# Design review: a helical minibinder against a DUF192 domain-containing protein

The target is a DUF192 domain-containing protein from Rhodobacterales; DUF marks a domain family named before its function was known.

Target sequence: MVEKPDAVICQDDVVWLRGGWGRARFRVEVADEPAEQQLGLMFREDMPASSGMLFVYPEPRPASFWMENTLIPLDMLFFDDTGSLIRVHENAVPLDRTPLPGGDNVKAVLEVSAGMARALGILGVENESPGDAVIAHPSFDSTRTVFSCAGE

The binder is a minibinder of 94 residues, and the working design at the outset is this one.

Starting binder sequence: NEELEKKVDERFEEFEELAEKIIEEKKKGSEKYEELKEELLEELVEFLAEYYEDELEKIEDYYKRMKNAMGDPEQAKMFLEVLKMMVLDRIRKQ

Structure prediction before any mutation:
Amino acid sequence: MVEKPDAVICQDDVVWLRGGWGRARFRVEVADEPAEQQLGLMFREDMPASSGMLFVYPEPRPASFWMENTLIPLDMLFFDDTGSLIRVHENAVPLDRTPLPGGDNVKAVLEVSAGMARALGILGVENESPGDAVIAHPSFDSTRTVFSCAGE
Amino acid sequence: NEELEKKVDERFEEFEELAEKIIEEKKKGSEKYEELKEELLEELVEFLAEYYEDELEKIEDYYKRMKNAMGDPEQAKMFLEVLKMMVLDRIRKQ
């Protein structure tokens, strides 16, 4: 198989983000089982700035997240099955049960500390929607992705 | 395997009942609240060690999160139900 340009070395506990602003790496816990996804980051008191949680669905689906029982403020980044960003909810408010819709074809959701999307440049100067990011992780099908893992 | 799952279910029912009782004691201003909370958390950690033997970071994480879930009975129950499901999933995957 011919390797796509700009491939990265992937690990299950790491995601790479890429955009016009450069590249970023986050250490993640992967929530790919229903119980893990239900729990998420609930009741955690802190999270390192370069860490996050990656929620992965078996197939793209409609998704909506919230901050129920979540004590730390988060940025939520929603990706389709190509790894393209389709929605960002920045600075999600702790304990807020208001649903935050992510879109109709969500393959994965990355939760990171609030402020990271802006600090990286994902939202641009004009707070552009959905923002400028593509994600690489082994949970994505490399034949569909725009930012692929090396050696797939 | 079904016998182990039943024991897990029963143990978590005990955790849920104890957590609810402890939280009600806190609302009454009982001075025993902190002692009883610590006993529940120690029993939970001991129980988790049987299923997460070498995963000390996960056990510590769940300990801290349970401590935070003791904010009210609904939070404690929700956390314990999810934790129970995760333990059952581990048993089923061995």
């Amino acid at each position: 198989m011919v390797e796509k340009p700009d491939a990265v070395i992937c690990q299950d506990d790491v995601v790479w983000l890429r955009g016009g602003w450069g590249r970023a790496r986050f250490r993640v816990e992967v929530a790919d089982e229903p119980a893990e996804q239900q729990l998420g980051l609930m009741f955690r008191e802190d999270m390192p700035a370069s860490s996050g949680m990656l929620f992965v669905y078996p197939e793209p689906r409609p998704a909506s997240f919230w901050m129920e029982n979540t004590l730390i403020p988060l940025d939520m980044l929603f990706f389709d099955d190509t790894g393209s960003l389709i929605r960002v909810h920045e600075n999600a408010v702790p304990l807020d049960r208001t649903p935050l819709p992510g879109g109709d074809n969500v393959k994965a959701v990355l939760e990171v500390s609030a402020g990271m999307a802006r600090a990286l440049g994902i939202l641009g100067v004009e707070n552009e929607s959905p923002g400028d990011a593509v994600i690489a992780h082994p949970s994505f099908d490399s034949t569909r992705t725009v930012f692929s893992c090396a050696g797939e | 395997n079904e016998e182990l799952e039943k024991k897990v279910d029963e143990r978590f029912e005990e955790f849920e009942e104890l957590a609810e009782k402890i939280i009600e004691e806190k609302k009454k201003g009982s001075e025993k609240y902190e002692e009883l909370k610590e006993e529940l958390l120690e029993e939970l950690v001991e129980f988790l060690a049987e299923y997460y033997e070498d995963e000390l970071e996960k056990i510590e994480d769940y300990y801290k999160r349970m401590k935070n879930a003791m904010g009210d009975p609904e939070q404690a129950k929700m956390f314990l139900e999810v934790l129970k499901m995760m333990v059952l999933d581990r048993i089923r995957k061995q």

The site on the target centers on a short helix, with Pro34, Ala35, Glu36, Gln38 and Leu39, and the loop after it, Gly40 to Glu45. Glu29, Glu33, Asn69 and Leu71 lie at its edges. It mixes greasy surface, chiefly Leu39, Met42 and Phe43, with charge: acidic Glu29 and Glu33, basic Arg44. The binder meets it with helices 3 and 4. No binding measurements stand behind this review; the structures and every effect described are computed.

1. Let's talk about p.Ala69Ile/Asp89Arg. In the working design, binder Ala69, on helix 3, packs against target Phe43, while binder Asp89, on helix 4, makes only slight contact with target Ala35. The prediction is that the pair hurts binding to the target, and by a large margin, so the working design stays. The model gives no reliable placement for either new side chain. Isoleucine is much bulkier than alanine and may crowd Phe43, but arginine arrives with it, so the loss can't be assigned to one replacement.

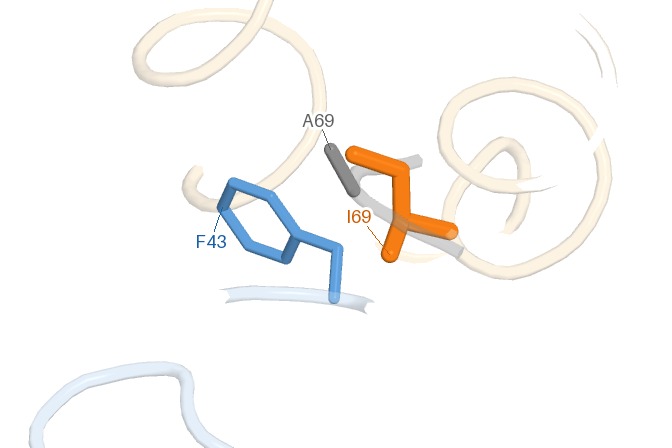
Close-up of p.Ala69Ile beside target Phe43, with the old side chain gray, the new one orange and the target's residue blue. Here and below, any dashes link polar atoms that lie close in one sampled model; the text goes by what most predictions agree on, which may be fewer bonds.

2. The p.Val82Ile/Asp89Glu variant changes two helix 4 positions. Binder Val82 packs on target Ala35, Gln38 and Leu39; Asp89 grazes Ala35. This variant is predicted to gain affinity for the target, and it becomes the working design. Ile82 keeps Gln38 and Leu39 but gives up Ala35. Glu89 now packs on Ala35 and its side chain hydrogen-bonds to that residue's backbone, despite sitting near the like-charged Glu33. Binder Met78 loses its packing on Met42 and Phe43. The longer acidic side chain probably helps by reaching Ala35 more fully, though the two replacements aren't separated.

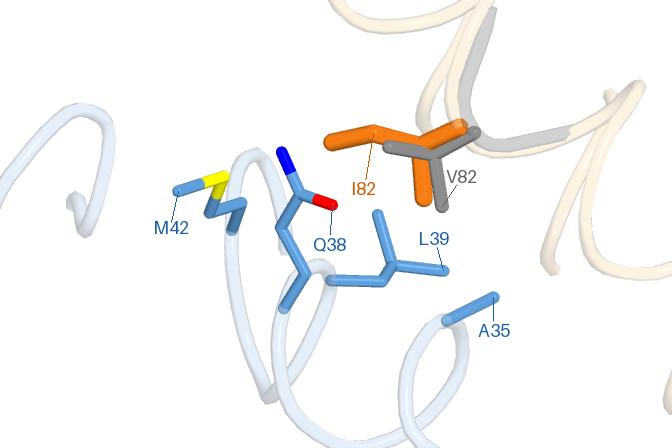
Close-up of p.Val82Ile with target Ala35, Gln38, Leu39 and Met42.

3. Consider p.Asp61Asn/Phe79His. Binder Asp61, on helix 3, forms a salt bridge with target Arg44, and binder Phe79, on helix 4, packs on target Leu39 and Phe43. The pair is predicted to worsen binding greatly, and the working design is kept. Neither new residue has a dependable modelled position. Asparagine has no charge to pair with Arg44, and histidine is more polar than phenylalanine in a greasy spot; either change, or both, may be responsible.

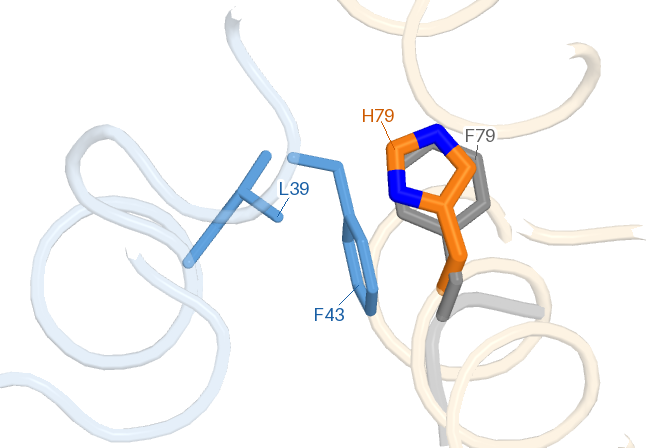
Close-up of p.Phe79His near target Leu39 and Phe43, with the variant laid onto the earlier design's pose.

4. The p.Met86Tyr/Glu89Arg variant alters the later part of helix 4. Binder Met86 packs on target Ala35 and Leu39; Glu89 packs on Ala35, hydrogen-bonds to its backbone and lies close to Glu33. The complex between the target and this variant is predicted to bind much less tightly than the working design, which therefore stands. Yet the contacts look respectable: Tyr86 packs on Ala35, Glu36 and Leu39, Arg89 forms a salt bridge with Glu33, and binder Gln75 adds packing on Asn69. The lost hydrogen bond to Ala35 may matter, but the contacts don't really explain so large a drop.

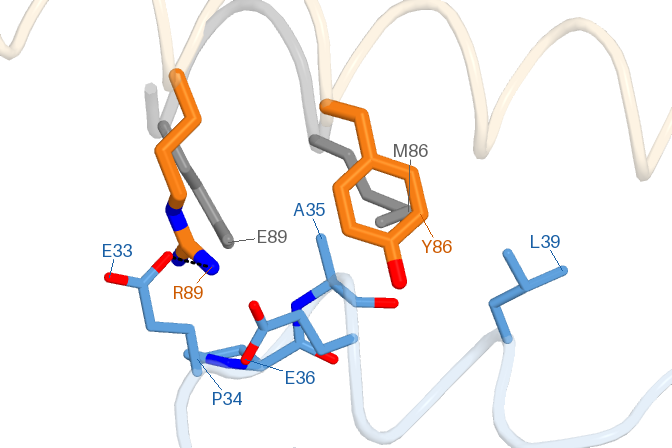
Close-up of p.Met86Tyr/Glu89Arg around target Glu33, Pro34, Ala35, Glu36 and Leu39.

5. Next is p.Asp61Asn/Tyr62Asn/Met78Ile/Glu89Gln. Binder Asp61 holds its salt bridge with target Arg44, Tyr62 lightly touches Leu39, Met78 packs on Glu68 and Asn69, and Glu89 keeps its contacts with Ala35 beside Glu33. Together these replacements are predicted to weaken binding to the target severely, and the working design is unchanged. Asn61 and Gln89 are left with only slight contacts, Ile78 merely brushes Asn69, and Asn62 touches Leu39 as lightly as tyrosine did. Binder Gln75 also loses its hydrogen bond to Asn69. Loss of the charge at position 61 is a likely contributor, but four replacements share the result.

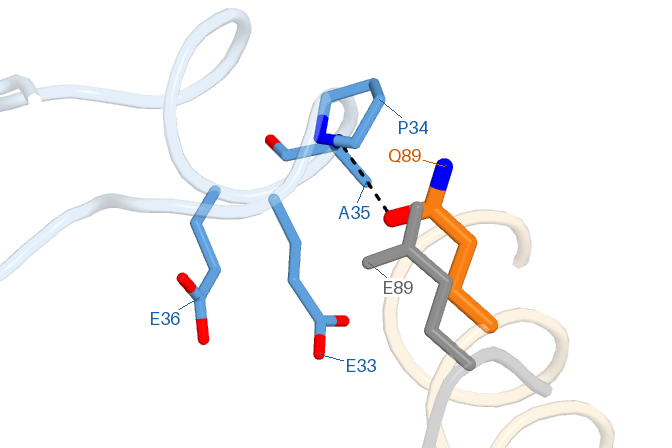
Close-up of p.Glu89Gln with target Glu33, Pro34, Ala35 and Glu36.

6. Let's talk about p.Glu2Lys/Asp9Lys/Arg11Lys/Ala69Val. The first three positions are on helix 1 and have no steady contact with the target; binder Ala69 packs on target Phe43. The set is predicted to make little difference to binding, and the working design carries on as it was. Val69 still packs on Phe43, and the lysines remain away from the target. Valine adds only modest bulk, which this spot seems to accommodate, at least in this company.

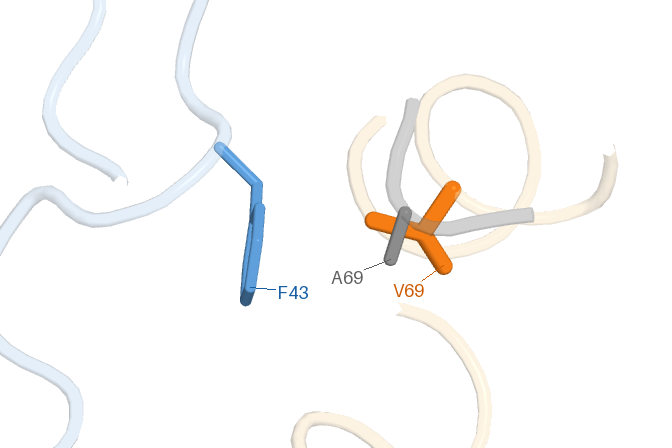
Close-up of p.Ala69Val beside target Phe43.

7. The p.Phe15Leu/Glu50Lys/Glu57Asp/Gln75Lys variant touches all four helices. Binder Phe15, Glu50 and Glu57 have no lasting contact with the target, whereas Gln75, on helix 4, packs on target Phe43 and hydrogen-bonds to Asn69. The variant is predicted to gain affinity for the target and becomes the working design. Lys75 keeps both contacts and also packs on Asn69; elsewhere, binder Met78 packs on Phe43 and Lys93 on Glu33. The longer side chain at 75 may help by covering more of Asn69, but the three replacements away from the interface could contribute too.

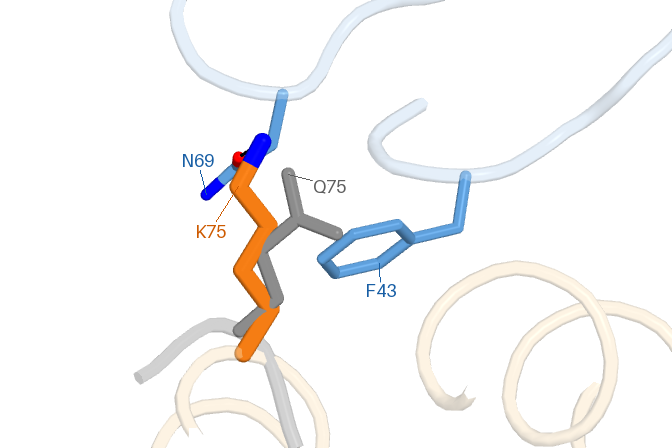
Close-up of p.Gln75Lys with target Phe43 and Asn69.

8. Consider p.Arg65Asn/Met85Leu/Met86Tyr/Glu89Leu. Binder Arg65, on helix 3, packs on target Leu39, Phe43 and Arg44, and its side chain hydrogen-bonds to the backbone of Gly40 and Met42. On helix 4, Met85 grazes Ala35, Met86 packs on Ala35 and Leu39, and Glu89 contacts Glu33 and Ala35. The set is predicted to worsen binding by a wide margin, leaving the working design in place. None of the new residues is placed reliably. Asparagine is much shorter than arginine and probably can't span the same contacts, though the other three replacements cloud the picture.

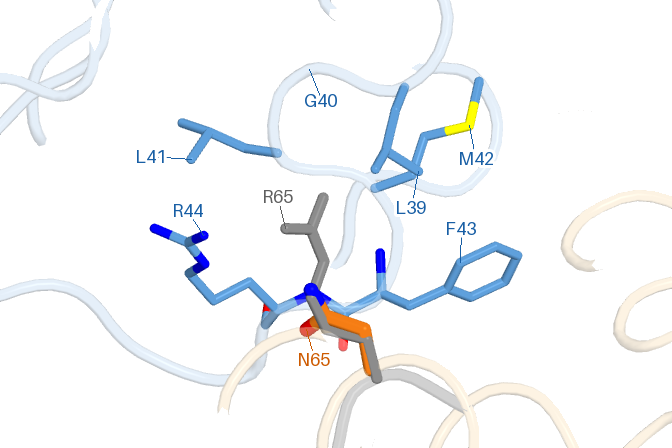
Close-up of p.Arg65Asn near target Leu39 through Arg44, with the variant laid onto the earlier design's pose.

9. The p.Arg65Gln/Phe79Trp variant alters two residues that share target Leu39 and Phe43: binder Arg65, which also reaches the loop backbone at Gly40 and Met42, and binder Phe79. The complex is predicted to bind far less tightly than the working design, which remains. Again the model offers no trustworthy position for either new side chain. Glutamine is shorter than arginine and uncharged, while tryptophan is larger than phenylalanine; each is a plausible cause, and neither is isolated.

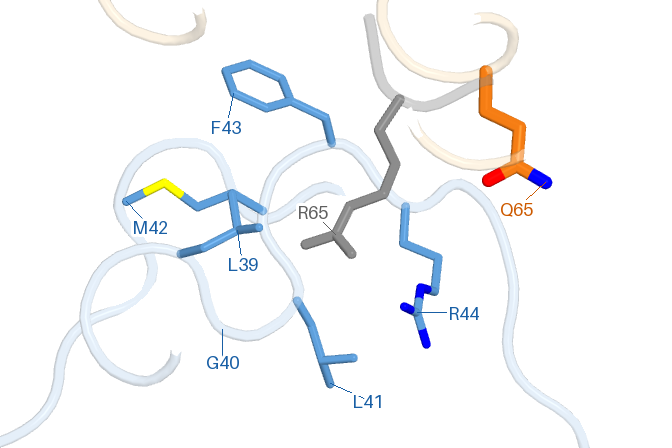
Close-up of p.Arg65Gln near target Leu39 through Arg44, with the variant laid onto the earlier design's pose.

10. Here the replacements are p.Leu18Ile/Gly71Lys. Neither binder Leu18, on helix 1, nor Gly71, on helix 3, has a steady contact with the target. The pair is predicted to strengthen binding to the target, and it becomes the working design. Ile18 remains away from the interface, and Lys71 only lightly touches target Glu45. Opposite charges may give a mild attraction there, but so slight a contact leaves much of the gain unexplained.

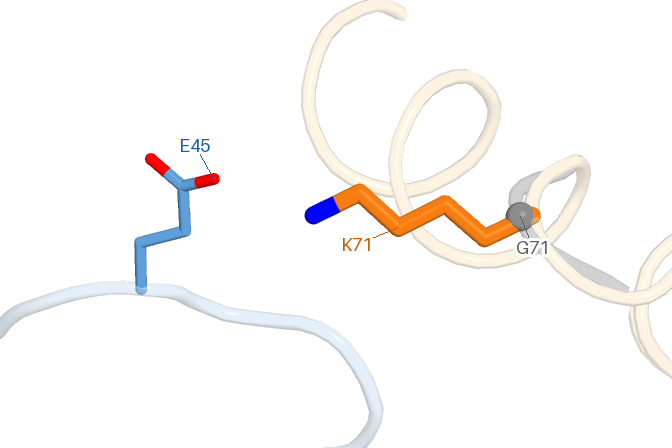
Close-up of p.Gly71Lys beside target Glu45.

11. Let's talk about p.Asp61Gln/Lys71Asn. Binder Asp61 forms a salt bridge with target Arg44 while lying near the like-charged Glu29; binder Lys71 lightly touches Glu45. The prediction is that the pair hurts binding, and the working design holds. Gln61 hydrogen-bonds to both Glu29 and Arg44 and packs on Arg44, while Asn71 loses touch with the target. The neutral side chain at 61 probably doesn't make up for the lost charge pairing, although the change at 71 may also count.

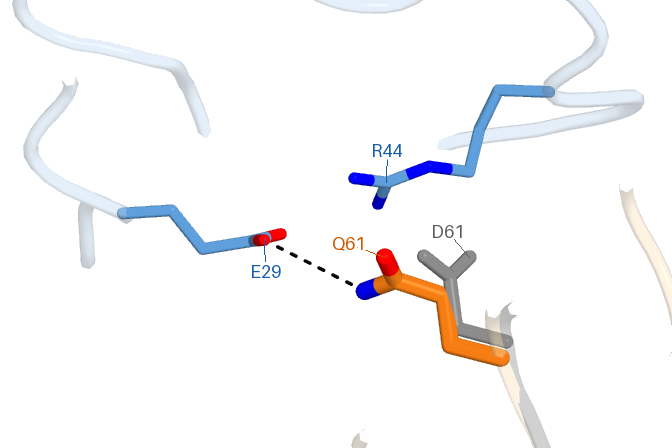
Close-up of p.Asp61Gln with target Glu29 and Arg44.

12. The p.Phe79Met/Met85Trp/Glu89Lys/Lys93Glu variant changes four helix 4 positions. Binder Phe79 packs on target Leu39 and Phe43, Met85 grazes Ala35, Glu89 contacts Glu33 and Ala35, and Lys93 forms a salt bridge with Glu33. This variant is predicted to lose affinity for the target, so the working design stays. Met79 keeps both partners and Trp85 its slight contact; Lys89 packs only on Glu33, and Glu93 has no steady contact. An acidic residue at 93 can't pair with Glu33, which likely contributes to the loss.

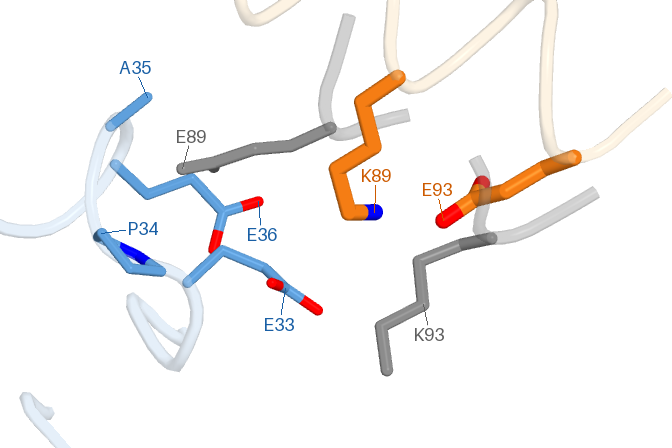
Close-up of p.Glu89Lys/Lys93Glu with target Glu33, Pro34, Ala35 and Glu36.

13. Consider p.Ile82Phe/Met85Lys/Met86Leu/Glu89Ser, also on helix 4. Binder Ile82 packs on target Gln38 and Leu39, Met85 lightly touches Ala35, Met86 packs on Ala35 and Leu39, and Glu89 contacts Glu33 and Ala35. The set is predicted to worsen binding, and the working design is retained. Phe82 adds packing on Met42 and Lys85 a hydrogen bond to Gln38, but Leu86 trades Leu39 for Glu36, Ser89 keeps only a hydrogen bond to Glu33, and binder Met78 no longer packs on Phe43. The short serine probably gives up useful reach toward Ala35.

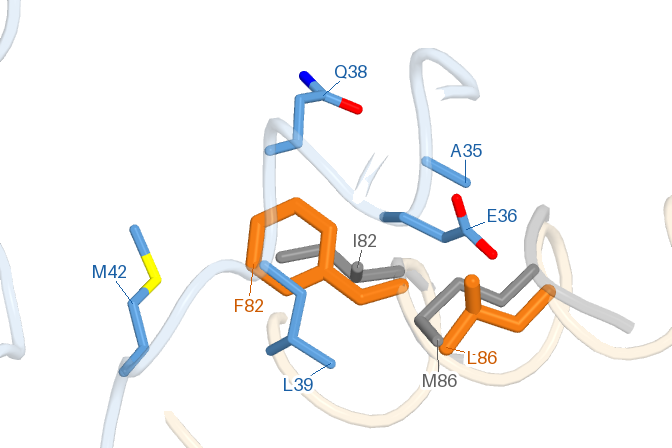
Close-up of p.Ile82Phe/Met86Leu with target Ala35, Glu36, Gln38, Leu39 and Met42.

14. In the p.Met78Lys/Met85Asn variant, the old residues are binder Met78, packed on target Phe43, and binder Met85, in slight contact with Ala35. The complex is predicted to bind about as tightly as the working design, which is not replaced. Lys78 forms a salt bridge with target Glu68 instead of packing on Phe43, and Asn85 still grazes Ala35. Binder Lys75 loses its hydrogen bond to Asn69. The new charge pairing may offset the lost contacts.

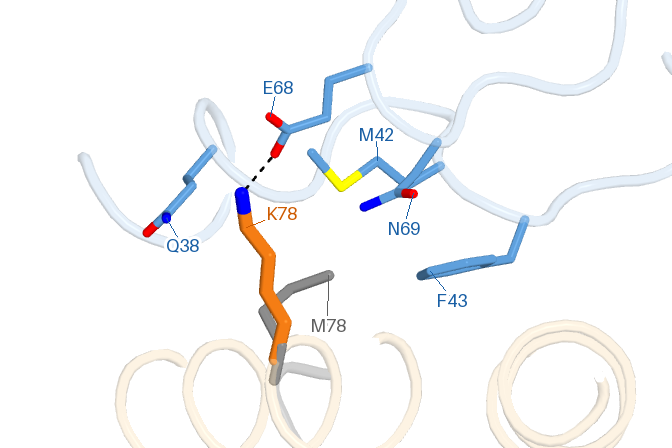
Close-up of p.Met78Lys with target Gln38, Met42, Phe43, Glu68 and Asn69.

15. Last comes p.Lys75His/Met85Leu. Binder Lys75 packs on target Phe43 and Asn69 and hydrogen-bonds to Asn69; Met85 lightly touches Ala35. The pair is predicted to weaken binding to the target, and the working design stands. His75 still packs on Phe43 but loses Asn69, while Leu85 makes slight contact with Ala35 and Gln38. Histidine's shorter reach is a likely factor, though position 85 changes as well.

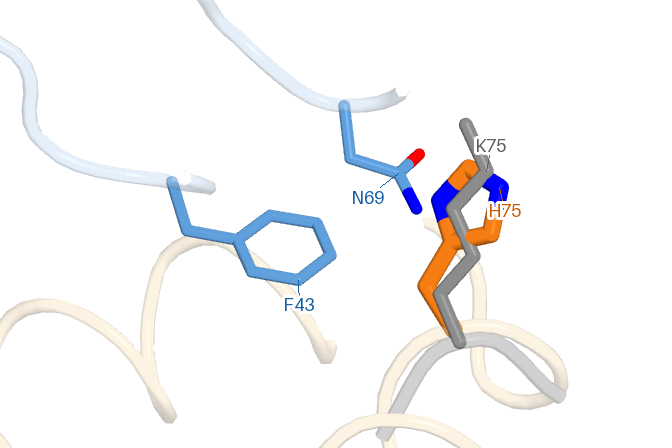
Close-up of p.Lys75His with target Phe43 and Asn69.

The best design overall is therefore the p.Leu18Ile/Gly71Lys variant, which also carries the replacements kept earlier: p.Phe15Leu, p.Glu50Lys, p.Glu57Asp, p.Gln75Lys, p.Val82Ile and p.Asp89Glu. It is predicted to bind far better than the starting design.

Final binder sequence: NEELEKKVDERFEELEEIAEKIIEEKKKGSEKYEELKEELLEELVEFLAKYYEDELDKIEDYYKRMKNAMKDPEKAKMFLEILKMMVLERIRKQ

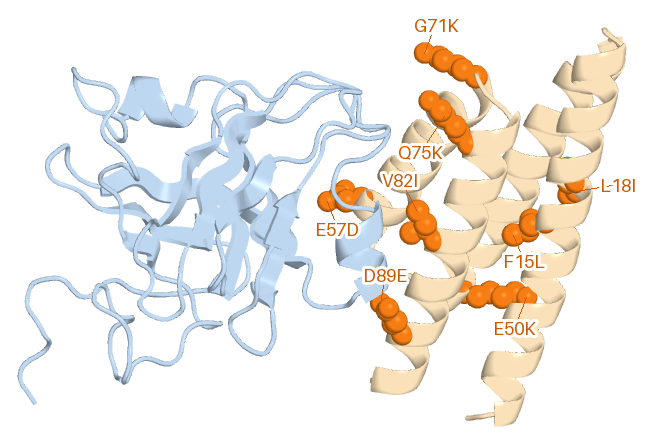
The whole final complex, target pale blue and binder pale orange, with the side chains that differ from the start shown as orange spheres.

**What this target wants from a binder**

The predictions favor a greasy center framed by well-placed charges. Facing target Leu39 and Phe43, position 79 favors phenylalanine: histidine, tryptophan and methionine all appear in losing sets. Isoleucine at 82 and methionine at 86 suit the helix around Ala35, Gln38 and Leu39. Position 69, against Phe43, favors a small residue; valine seems tolerable, while isoleucine appears only in a heavily losing pair.

Among the polar positions, Asp61 answers Arg44, and neutral asparagine or glutamine there always accompanies a loss. Arg65 is best left long and basic, since both shorter, neutral replacements come with large losses. Asn68, never varied, hydrogen-bonds to the backbone of Phe43 and is sensibly kept. Lysine suits 75, beside Asn69, and 93, opposite Glu33. Glutamate suits 89 through Ala35, even with Glu33 nearby; every replacement of it sits in a losing set. Position 78 is more forgiving, as lysine can stand in for methionine, while no replacement at 85 brings a gain.

What to avoid, then, is removing charge at 61 or 65, placing acid at 93, or putting polar or oversized rings at 79. Nearly all these lessons come from replacements made together, so single changes at 61, 65, 79 and 89 would be the most informative next comparisons.